# Designing a nanobody against a bacterial DUF1801 domain-containing protein

The target is a bacterial DUF1801 domain-containing protein: MELTEYLANIPKSRKSRFESIRKRIKILYLKAKESMRYKMPTYEFAEGWVALANQKSYISLYTCSFAHIAEFKDKHGTIKTGRGCINFRDRDEIPLTDLDSVIQSAMEFRH

The starting nanobody binder, numbered sequentially like the target, is: QVQLQESGGGLVQAGGSLRLSCAVSGINFLRSFMYWYRQAPGKQRELVAIIVGDGLTDYADSAKGRFTISRDNTKNTVYLQMDNLKPEDTAVYYCNAIKLSSSYWGQGTQVTVSS

Predicted structure:
């Protein structure tokens, strides 16, 4: 699936939330390569990356390691996380400025 | 260590202008994300403006067209030029820097806009 088609398929009720995170990644890392490398919008800068997915029940921000999201999880304990991802349910408020450090860590720290 | 020091606040009449400064030390200024926030009494702190490494900027809707964030890399200083000020701009303004999951804040500078 191409990027344009992927973005067009995002549910209307979730599109603004998805685009707010996508815009944040792009303004912080304008020169990051945007692609569908992992079958989802993926943003690569230097040797780091983040990916942003529309899942069945939530929006996922993926990184390569829990180390990139540990401080976020500690501050936002009610927002669900996996080993290297943050999962925003539709009812979660997205603390966009607190994502900036997650994105910077994932883009600039080699694993 | 990282230190951020705001200055340039004060009392100004509506329609006037102020320039806030934030002197930054202890981090790689060129690679840091720099922010201005503000907090009015009884309200939550809100983002005003962001400037990233090579000068890309973004603004809250309340600031667009009136405020300009900029940086002087030779002085390690971030500025907020505030024009056409309104009473609702009255707040403590904070400088914020982000480096590798760490967030650093200044002490704030008071801006008061009289009608």
């Amino acid at each position: 699936m191409e990027l344009t088609e992927y973005l067009a398929n995002i549910p209307k009720s979730r599109k603004s939330r998805f685009e707010s995170i996508r815009k944040r990644i792009k303004i912080l890392y304008l020169k990051a390569k945007e692609s569908m490398r992992y079958k989802m919008p993926t943003y690569e800068f230097a040797e780091g990356w983040v990916a942003l997915a529309n899942q069945k029940s939530y929006i996922s921000l993926y990184t390569c390691s829990f180390a990139h999201i540990a401080e976020f999880k500690d501050k936002h304990g009610t927002i669900k996380t996996g080993r290297g991802c943050i999962n925003f349910r539709d009812r979660d408020e997205i603390p966009l400025t607190d994502l900036d450090s997650v994105i910077q860590s994932a883009m600039e720290f080699r694993h | 260590q990282v230190q951020l020091q705001e200055s340039g606040g004060g009392l100004v009449q509506a329609g006037g202008s102020l320039r806030l400064s934030c002197a930054v030390s202890g981090i790689n200024f060129l690679r840091s994300f720099m922010y201005w926030y503000r907090q009015a009494p009884g309200k939550q702190r809100e983002l005003v403006a962001i400037i990233v490494g090579d000068g890309l900027t973004d603004y809250a809707d309340s600031a667009k067209g009136r405020f300009t964030i900029s940086r002087d890399n030779t002085k390690n200083t971030v500025y907020l030029q505030m024009d056409n000020l309104k009473p609702e701009d009255t707040a403590v303004y904070y400088c914020n820097a982000i480096k590798l999951s760490s967030s650093y804040w200044g002490q704030g500078t008071q801006v008061t806009v009289s009608s």

All structures and changes in binding described here are predictions, not measurements.

## The CDR3 loop and position 56

The first mutant changes the binder's F to I at position 33, K to R at 99 and S to F at 101. F33 rests on target L28, Y29 and Q104, while K99 and the binder's S101 only graze the target. This mutant is predicted to bind more favorably than the starting sequence, and it becomes the parent sequence. I33 keeps only the L28 contact, R99 forms a salt bridge with target E108, and F101 covers target E71, S101, V102 and S105. The added charge pair and buried surface may both help, though neither is tested alone here.

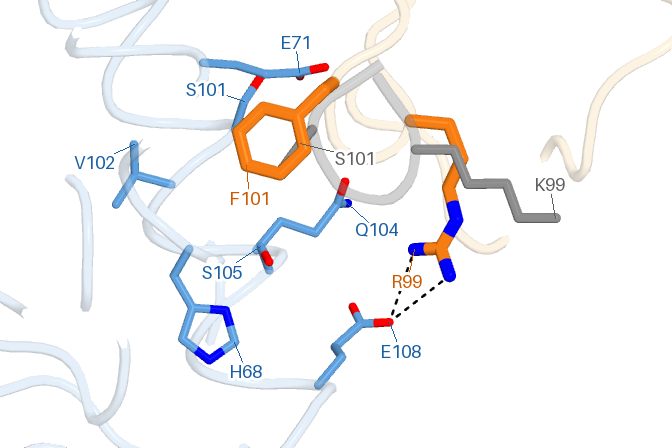
S to F at 101 and K to R at 99 near target E71, S101 and E108, with old side chains gray, new ones orange and target residues blue. Only one of the repeated predictions is pictured each time, with dashes for its possible hydrogen bonds; the text goes by what most predictions agree on, which may be fewer bonds.

The next substitution is L to W at position 56 in CDR2, where the binder's leucine lies against target I27 and L30. It appears strongly detrimental to predicted binding. No reliable binding arrangement emerges, perhaps because the indole ring is too bulky for this spot.

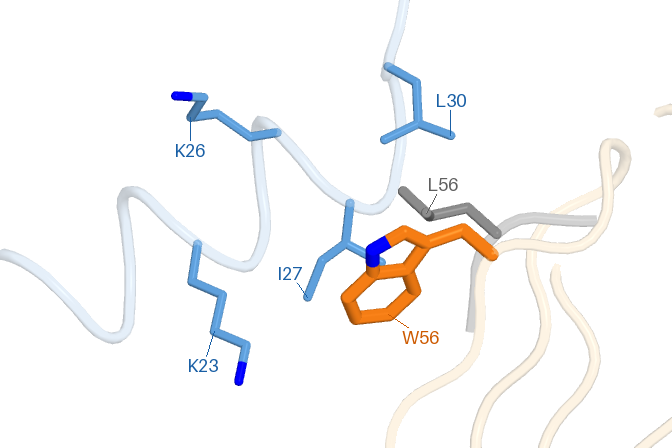
L to W at 56, beside target I27 and L30.

The same leucine, on target I27 and L30, is then changed from L to T. The mutant's predicted affinity is much higher, and it becomes the parent sequence. T56 retains only the I27 contact. The gain is not explained by added contacts, but a small, partly polar side chain may fit more easily.

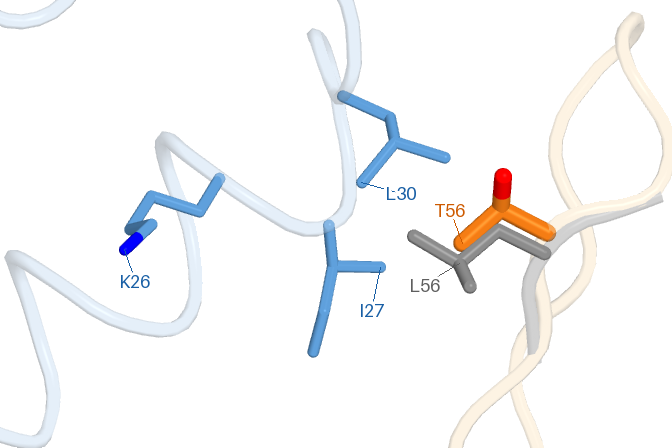
L to T at 56, beside target I27 and L30.

## The contacts around target L28 and Q104

One mutant combines I to Y at position 33, L to Q at 100 and F to N at 101. I33 touches target L28, and F101 covers the patch around target E71. L100 hydrogen-bonds through its backbone to target S101 and Q104 and nestles against Q104, S105 and F109. Predicted binding is severely impaired, with no dependable model of the complex. Losing two hydrophobic CDR3 side chains may hurt, but the tyrosine could be enough.

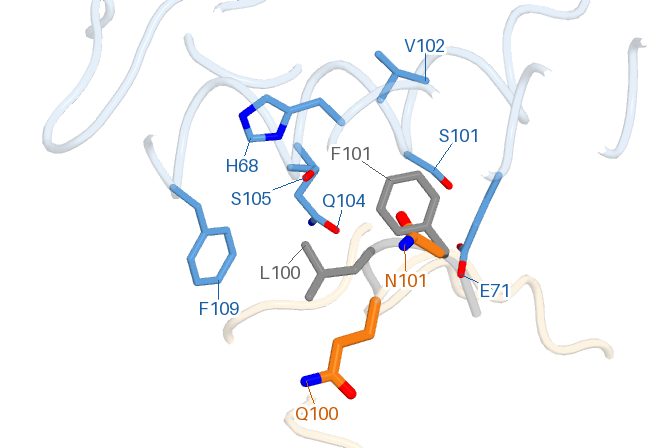
F to N at 101 and L to Q at 100, laid onto the earlier design's pose near target E71, Q104 and F109.

Another changes R to S at position 31, T to W at 56 and L to S at 100. R31 pairs with target E108 and makes a backbone hydrogen bond to Q104, T56 touches target I27, and L100 reaches target F109. The computed effect is highly unfavorable, and the binder finds no clear placement. The substitutions remove a charge and a hydrophobic contact while adding the tryptophan that fares poorly alone.

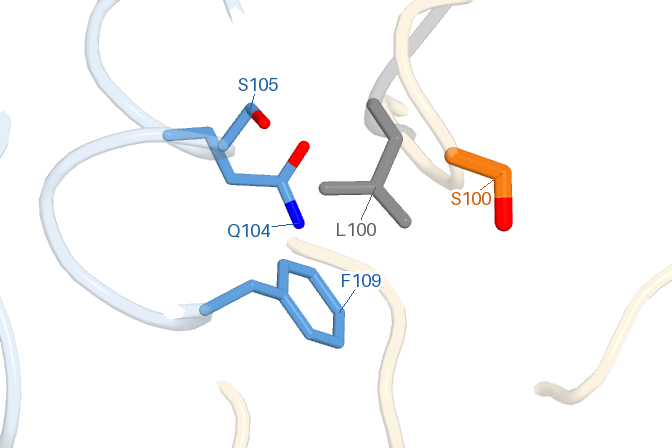
L to S at 100, near target Q104, S105 and F109.

The following mutant stays hydrophobic: I to M at position 33, I to L at 98 and L to F at 100. The old residues touch target L28, T97 and the Q104–S105–F109 patch, respectively. In simulations, it is predicted to bind far less favorably than the parent sequence. Its docking is uncertain, which suggests that shape matters as well as hydrophobicity, without singling out a position.

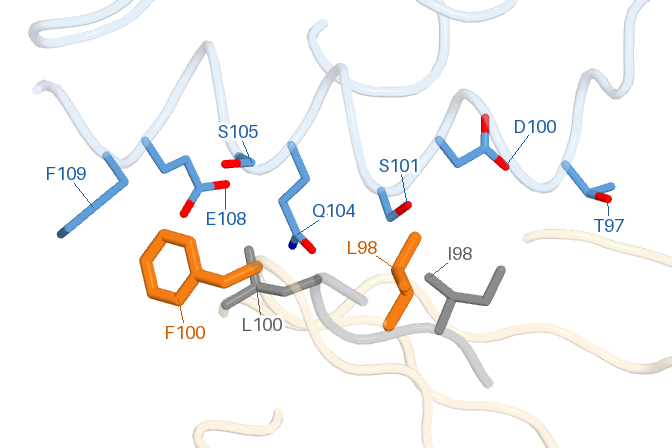
L to F at 100 and I to L at 98, near target T97, Q104 and F109.

Next come I to F at position 50, T to D at 56 and F to L at 101, whose old side chains meet target R24, I27 and the E71 patch, respectively. Together they appear very damaging to predicted binding. F50 adds a contact with target I27, but D56 only brushes the surface, and L101 loses target E71 and V102. The binder's Y37 also loses its hydrogen bond to target T97. Looser packing is a plausible cause.

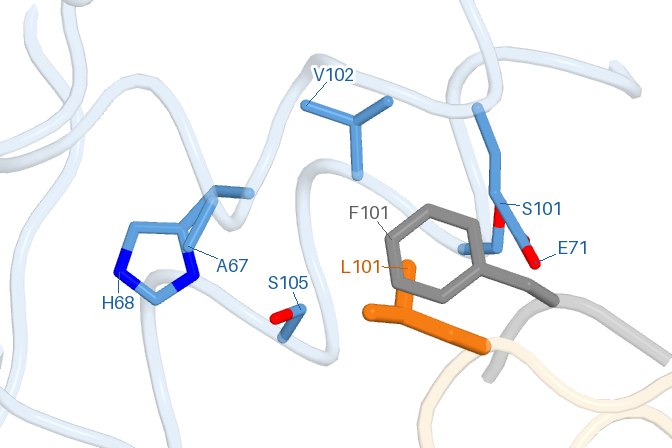
F to L at 101, near target E71, S101, V102 and S105.

A further mutant carries I to L at position 50, D to L at 54 and L to Y at 100. I50 rests on target R24, D54 grazes target L30, and L100 lies against target Q104, S105 and F109. Its predicted affinity is much lower. L50 hardly reaches the target, and L54 makes no lasting contact. Y100 gains a hydrogen bond to target E108, but the binder's R99 loses its salt bridge there, possibly a poor exchange.

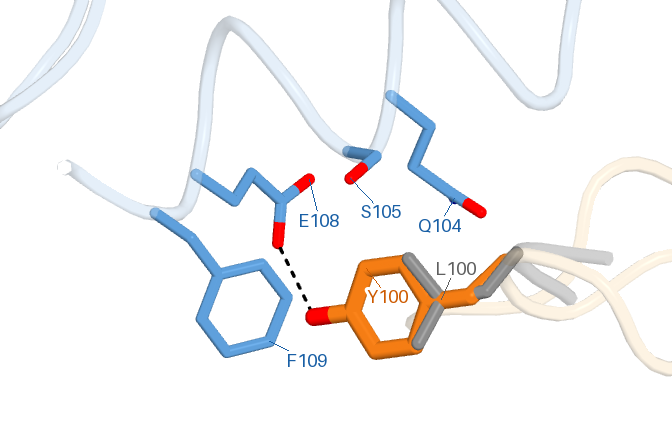
L to Y at 100, near target Q104, E108 and F109.

The substitution I to Y at position 33, the CDR1 residue on target L28, is now made alone. Predicted binding is greatly impaired, and no convincing complex forms. Since the starting design accommodates phenylalanine here, the extra hydroxyl may be the difficulty, although the surrounding sequence has also changed.

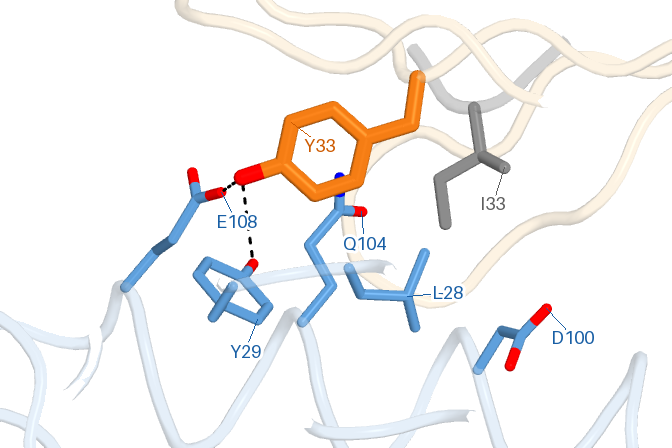
I to Y at 33, near target L28, Y29 and Q104.

## The CDR2 edge and the CDR3 side chains

At position 54, where the binder's aspartate skims target L30, the substitution is D to E. The computed effect is favorable, and this mutant becomes the parent sequence. E54 still only skims L30, and the binder's I98 loses its packing on target T97, so the contacts do not account for the gain.

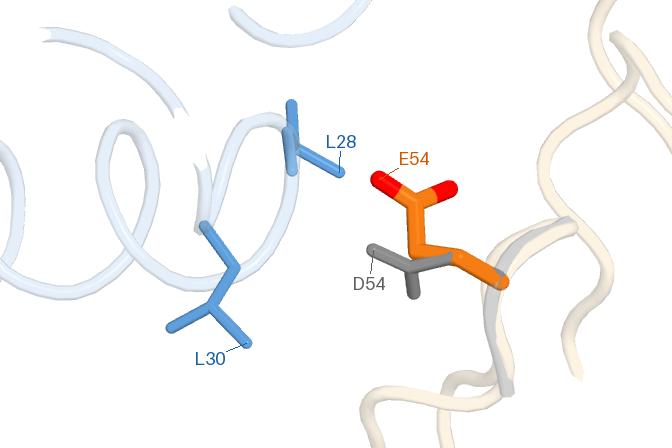
D to E at 54, near target L28 and L30.

The next mutant changes V to S at position 52, G to T at 53 and I to L at 98. V52 rests on target L28, G53 has no stable contact, and I98 lightly touches target T97, S101 and Q104. The mutant is predicted to bind more favorably, and all three substitutions enter the parent sequence. S52 keeps the L28 contact and hydrogen-bonds to the backbone of target I27, T53 grazes L28, and L98 meets target D100. The binder's E54 also bonds to the backbone of target L30. These bonds to exposed backbone may outweigh the lost contacts with target T97 and V102.

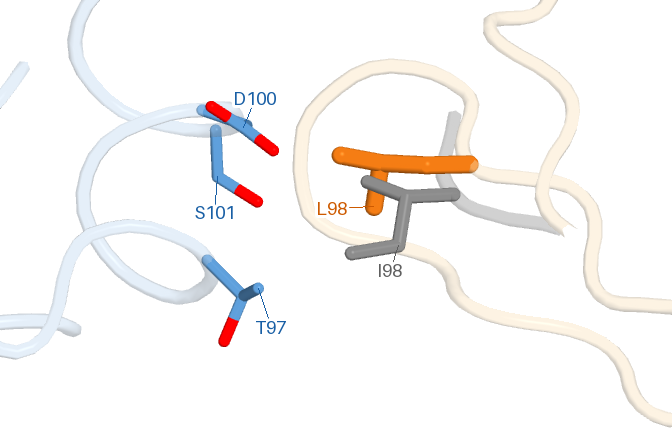
I to L at 98, near target T97, D100 and S101.

The binder's E54 now hydrogen-bonds to the backbone of target L30 and K31 and lies along K31. Reverting E to D at this position appears detrimental to predicted binding. D54 only brushes L30. Being one methylene shorter, it probably presents the same charge with too little reach.

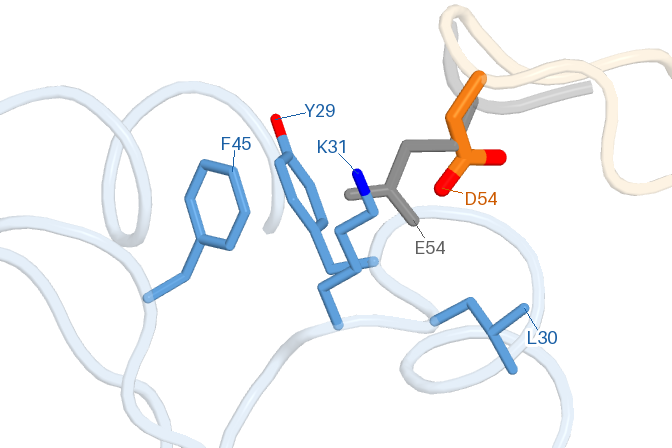
E to D at 54, near target L30 and K31.

Another substitution is F to G at position 101, whose ring now covers target H68, E71, S101 and S105. The mutant's predicted affinity is lower. G101 makes a backbone hydrogen bond to target Q104 and the binder's L98 gains contacts, while R31 and L100 lose some. The loop seems to resettle without making up for the missing ring.

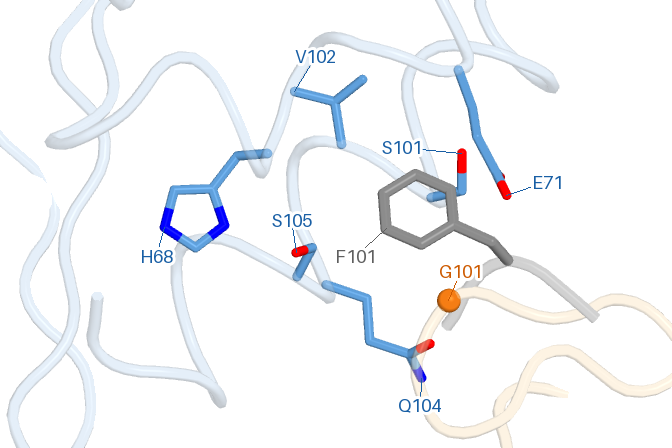
F to G at 101, near target H68, E71, S101 and S105.

## Target D100 and the surrounding surface

The binder's Y35 hydrogen-bonds to target D100, and the next mutant has Y to S at this position. Predicted binding is severely impaired, leaving no trustworthy placement. Serine keeps a hydroxyl but presumably cannot hold it far enough out to meet the aspartate.

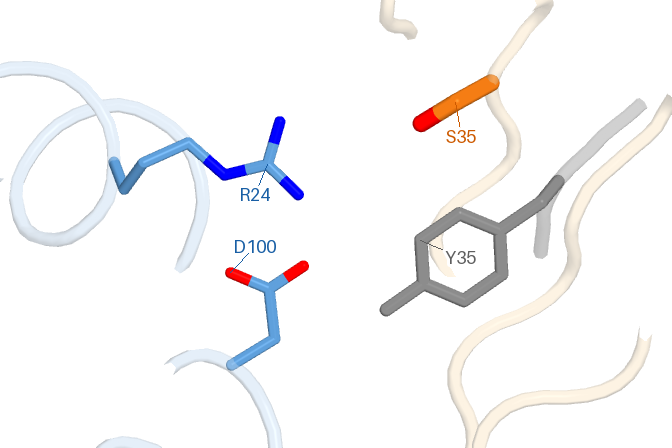
Y to S at 35, near target R24 and D100.

The reversion L to I at position 98 alters another neighbor of target D100. It has essentially no computed effect, and the parent sequence keeps leucine. I98 touches the target only lightly. The binder's Y35 and Y37 gain contacts with target T97 while E54 loses some with target L30 and K31, so the changes may offset each other.

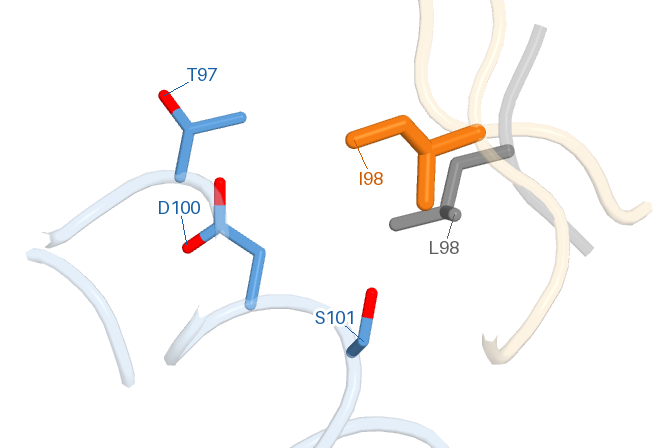
L to I at 98, near target T97, D100 and S101.

A triple mutant carries Y to H at position 35, E to G at 54 and L to F at 98. Y35 and L98 both contact target D100, and E54 engages target L30 and K31. In simulations, the mutant is predicted to bind far less favorably than the parent sequence and lacks a well-defined position. Disturbing both regions at once may be too much, though the individual costs are unknown.

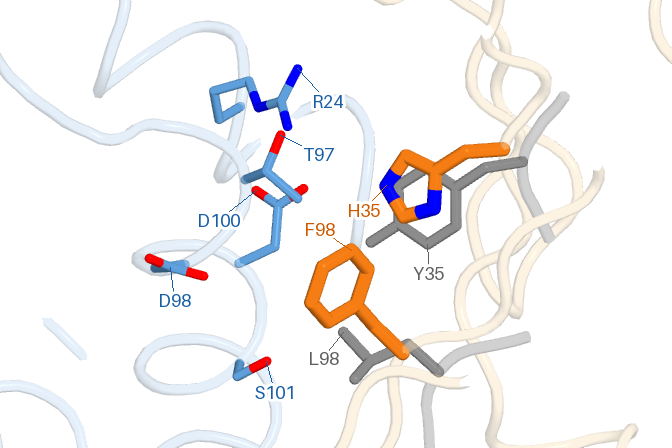
L to F at 98 and Y to H at 35, near target R24, T97 and D100.

Another combines E to I at position 54, R to Y at 99 and L to I at 100. E54 bonds to the target's backbone, R99 pairs with target E108, and L100 bonds to target S101 and Q104 while packing on Q104, S105 and F109. The set appears strongly detrimental to predicted binding. I54 keeps only its packing on target K31, Y99 grazes Q104, and I100 retains only F109. Lost polar contacts at all three positions probably contribute.

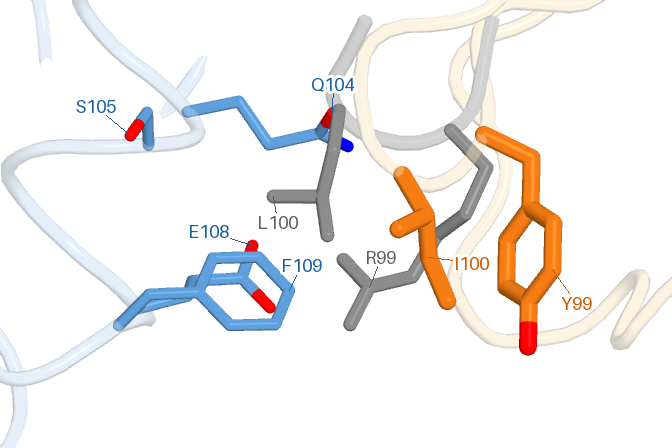
L to I at 100 and R to Y at 99, near target Q104, E108 and F109.

The substitution Y to K at position 35 replaces the binder's hydrogen-bond donor to target D100 with a charged one. The predicted affinity is much lower. K35 forms a salt bridge with D100 but sits close to the positive target R24, which also loses its contact with the binder's I50. Repulsion and the missing ring likely outweigh the new charge pair.

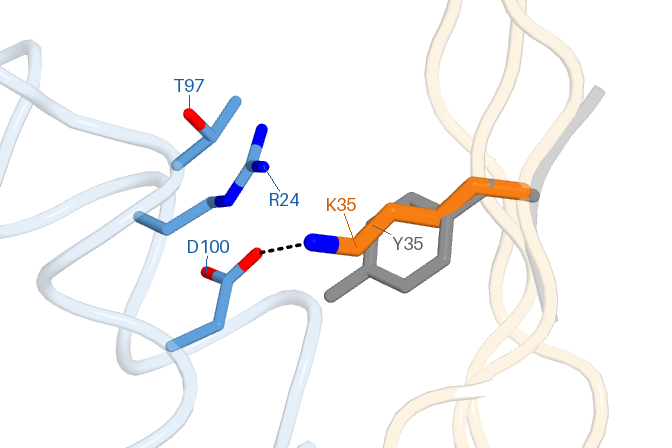
Y to K at 35, near target R24 and D100.

## The interface as a whole

The best design is the parent sequence established by the joint substitutions at 52, 53 and 98. It is predicted to bind far better than the start, with a confidently modelled interface.

Its sequence is: QVQLQESGGGLVQAGGSLRLSCAVSGINFLRSIMYWYRQAPGKQRELVAIISTEGTTDYADSAKGRFTISRDNTKNTVYLQMDNLKPEDTAVYYCNALRLFSSYWGQGTQVTVSS

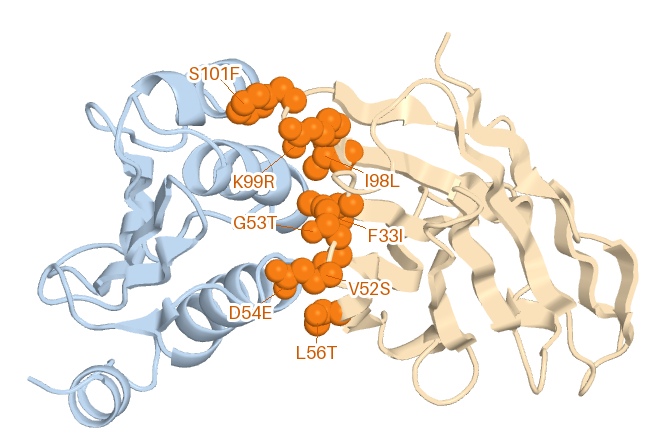
The final complex, with the target pale blue, the binder pale orange and side chains that differ from the start as orange spheres.

The predictions favor a binder with tyrosine at 35 to reach target D100 and phenylalanine at 101 to cover target H68, E71, S101 and S105. Arginines at 31 and 99 pair with target E108. Leucine at 100 fits against target Q104, S105 and F109, and every mutant replacing it fares much worse, although all carry other substitutions. Position 98 accepts leucine or isoleucine.

Along target I27 to K31, the predictions favor compact side chains: isoleucine at 33, threonine at 56 and, as part of a combined change, serine at 52. Glutamate at 54 supplies the length to reach the target's backbone. The binder's I50 on target R24 and D58 paired with target K23 complete this side.

The models argue against tryptophan at 56, tyrosine at 33, aspartate at 54, glycine at 101, and serine or lysine at 35. The lysine shows why a new salt bridge must be judged together with the charges around it.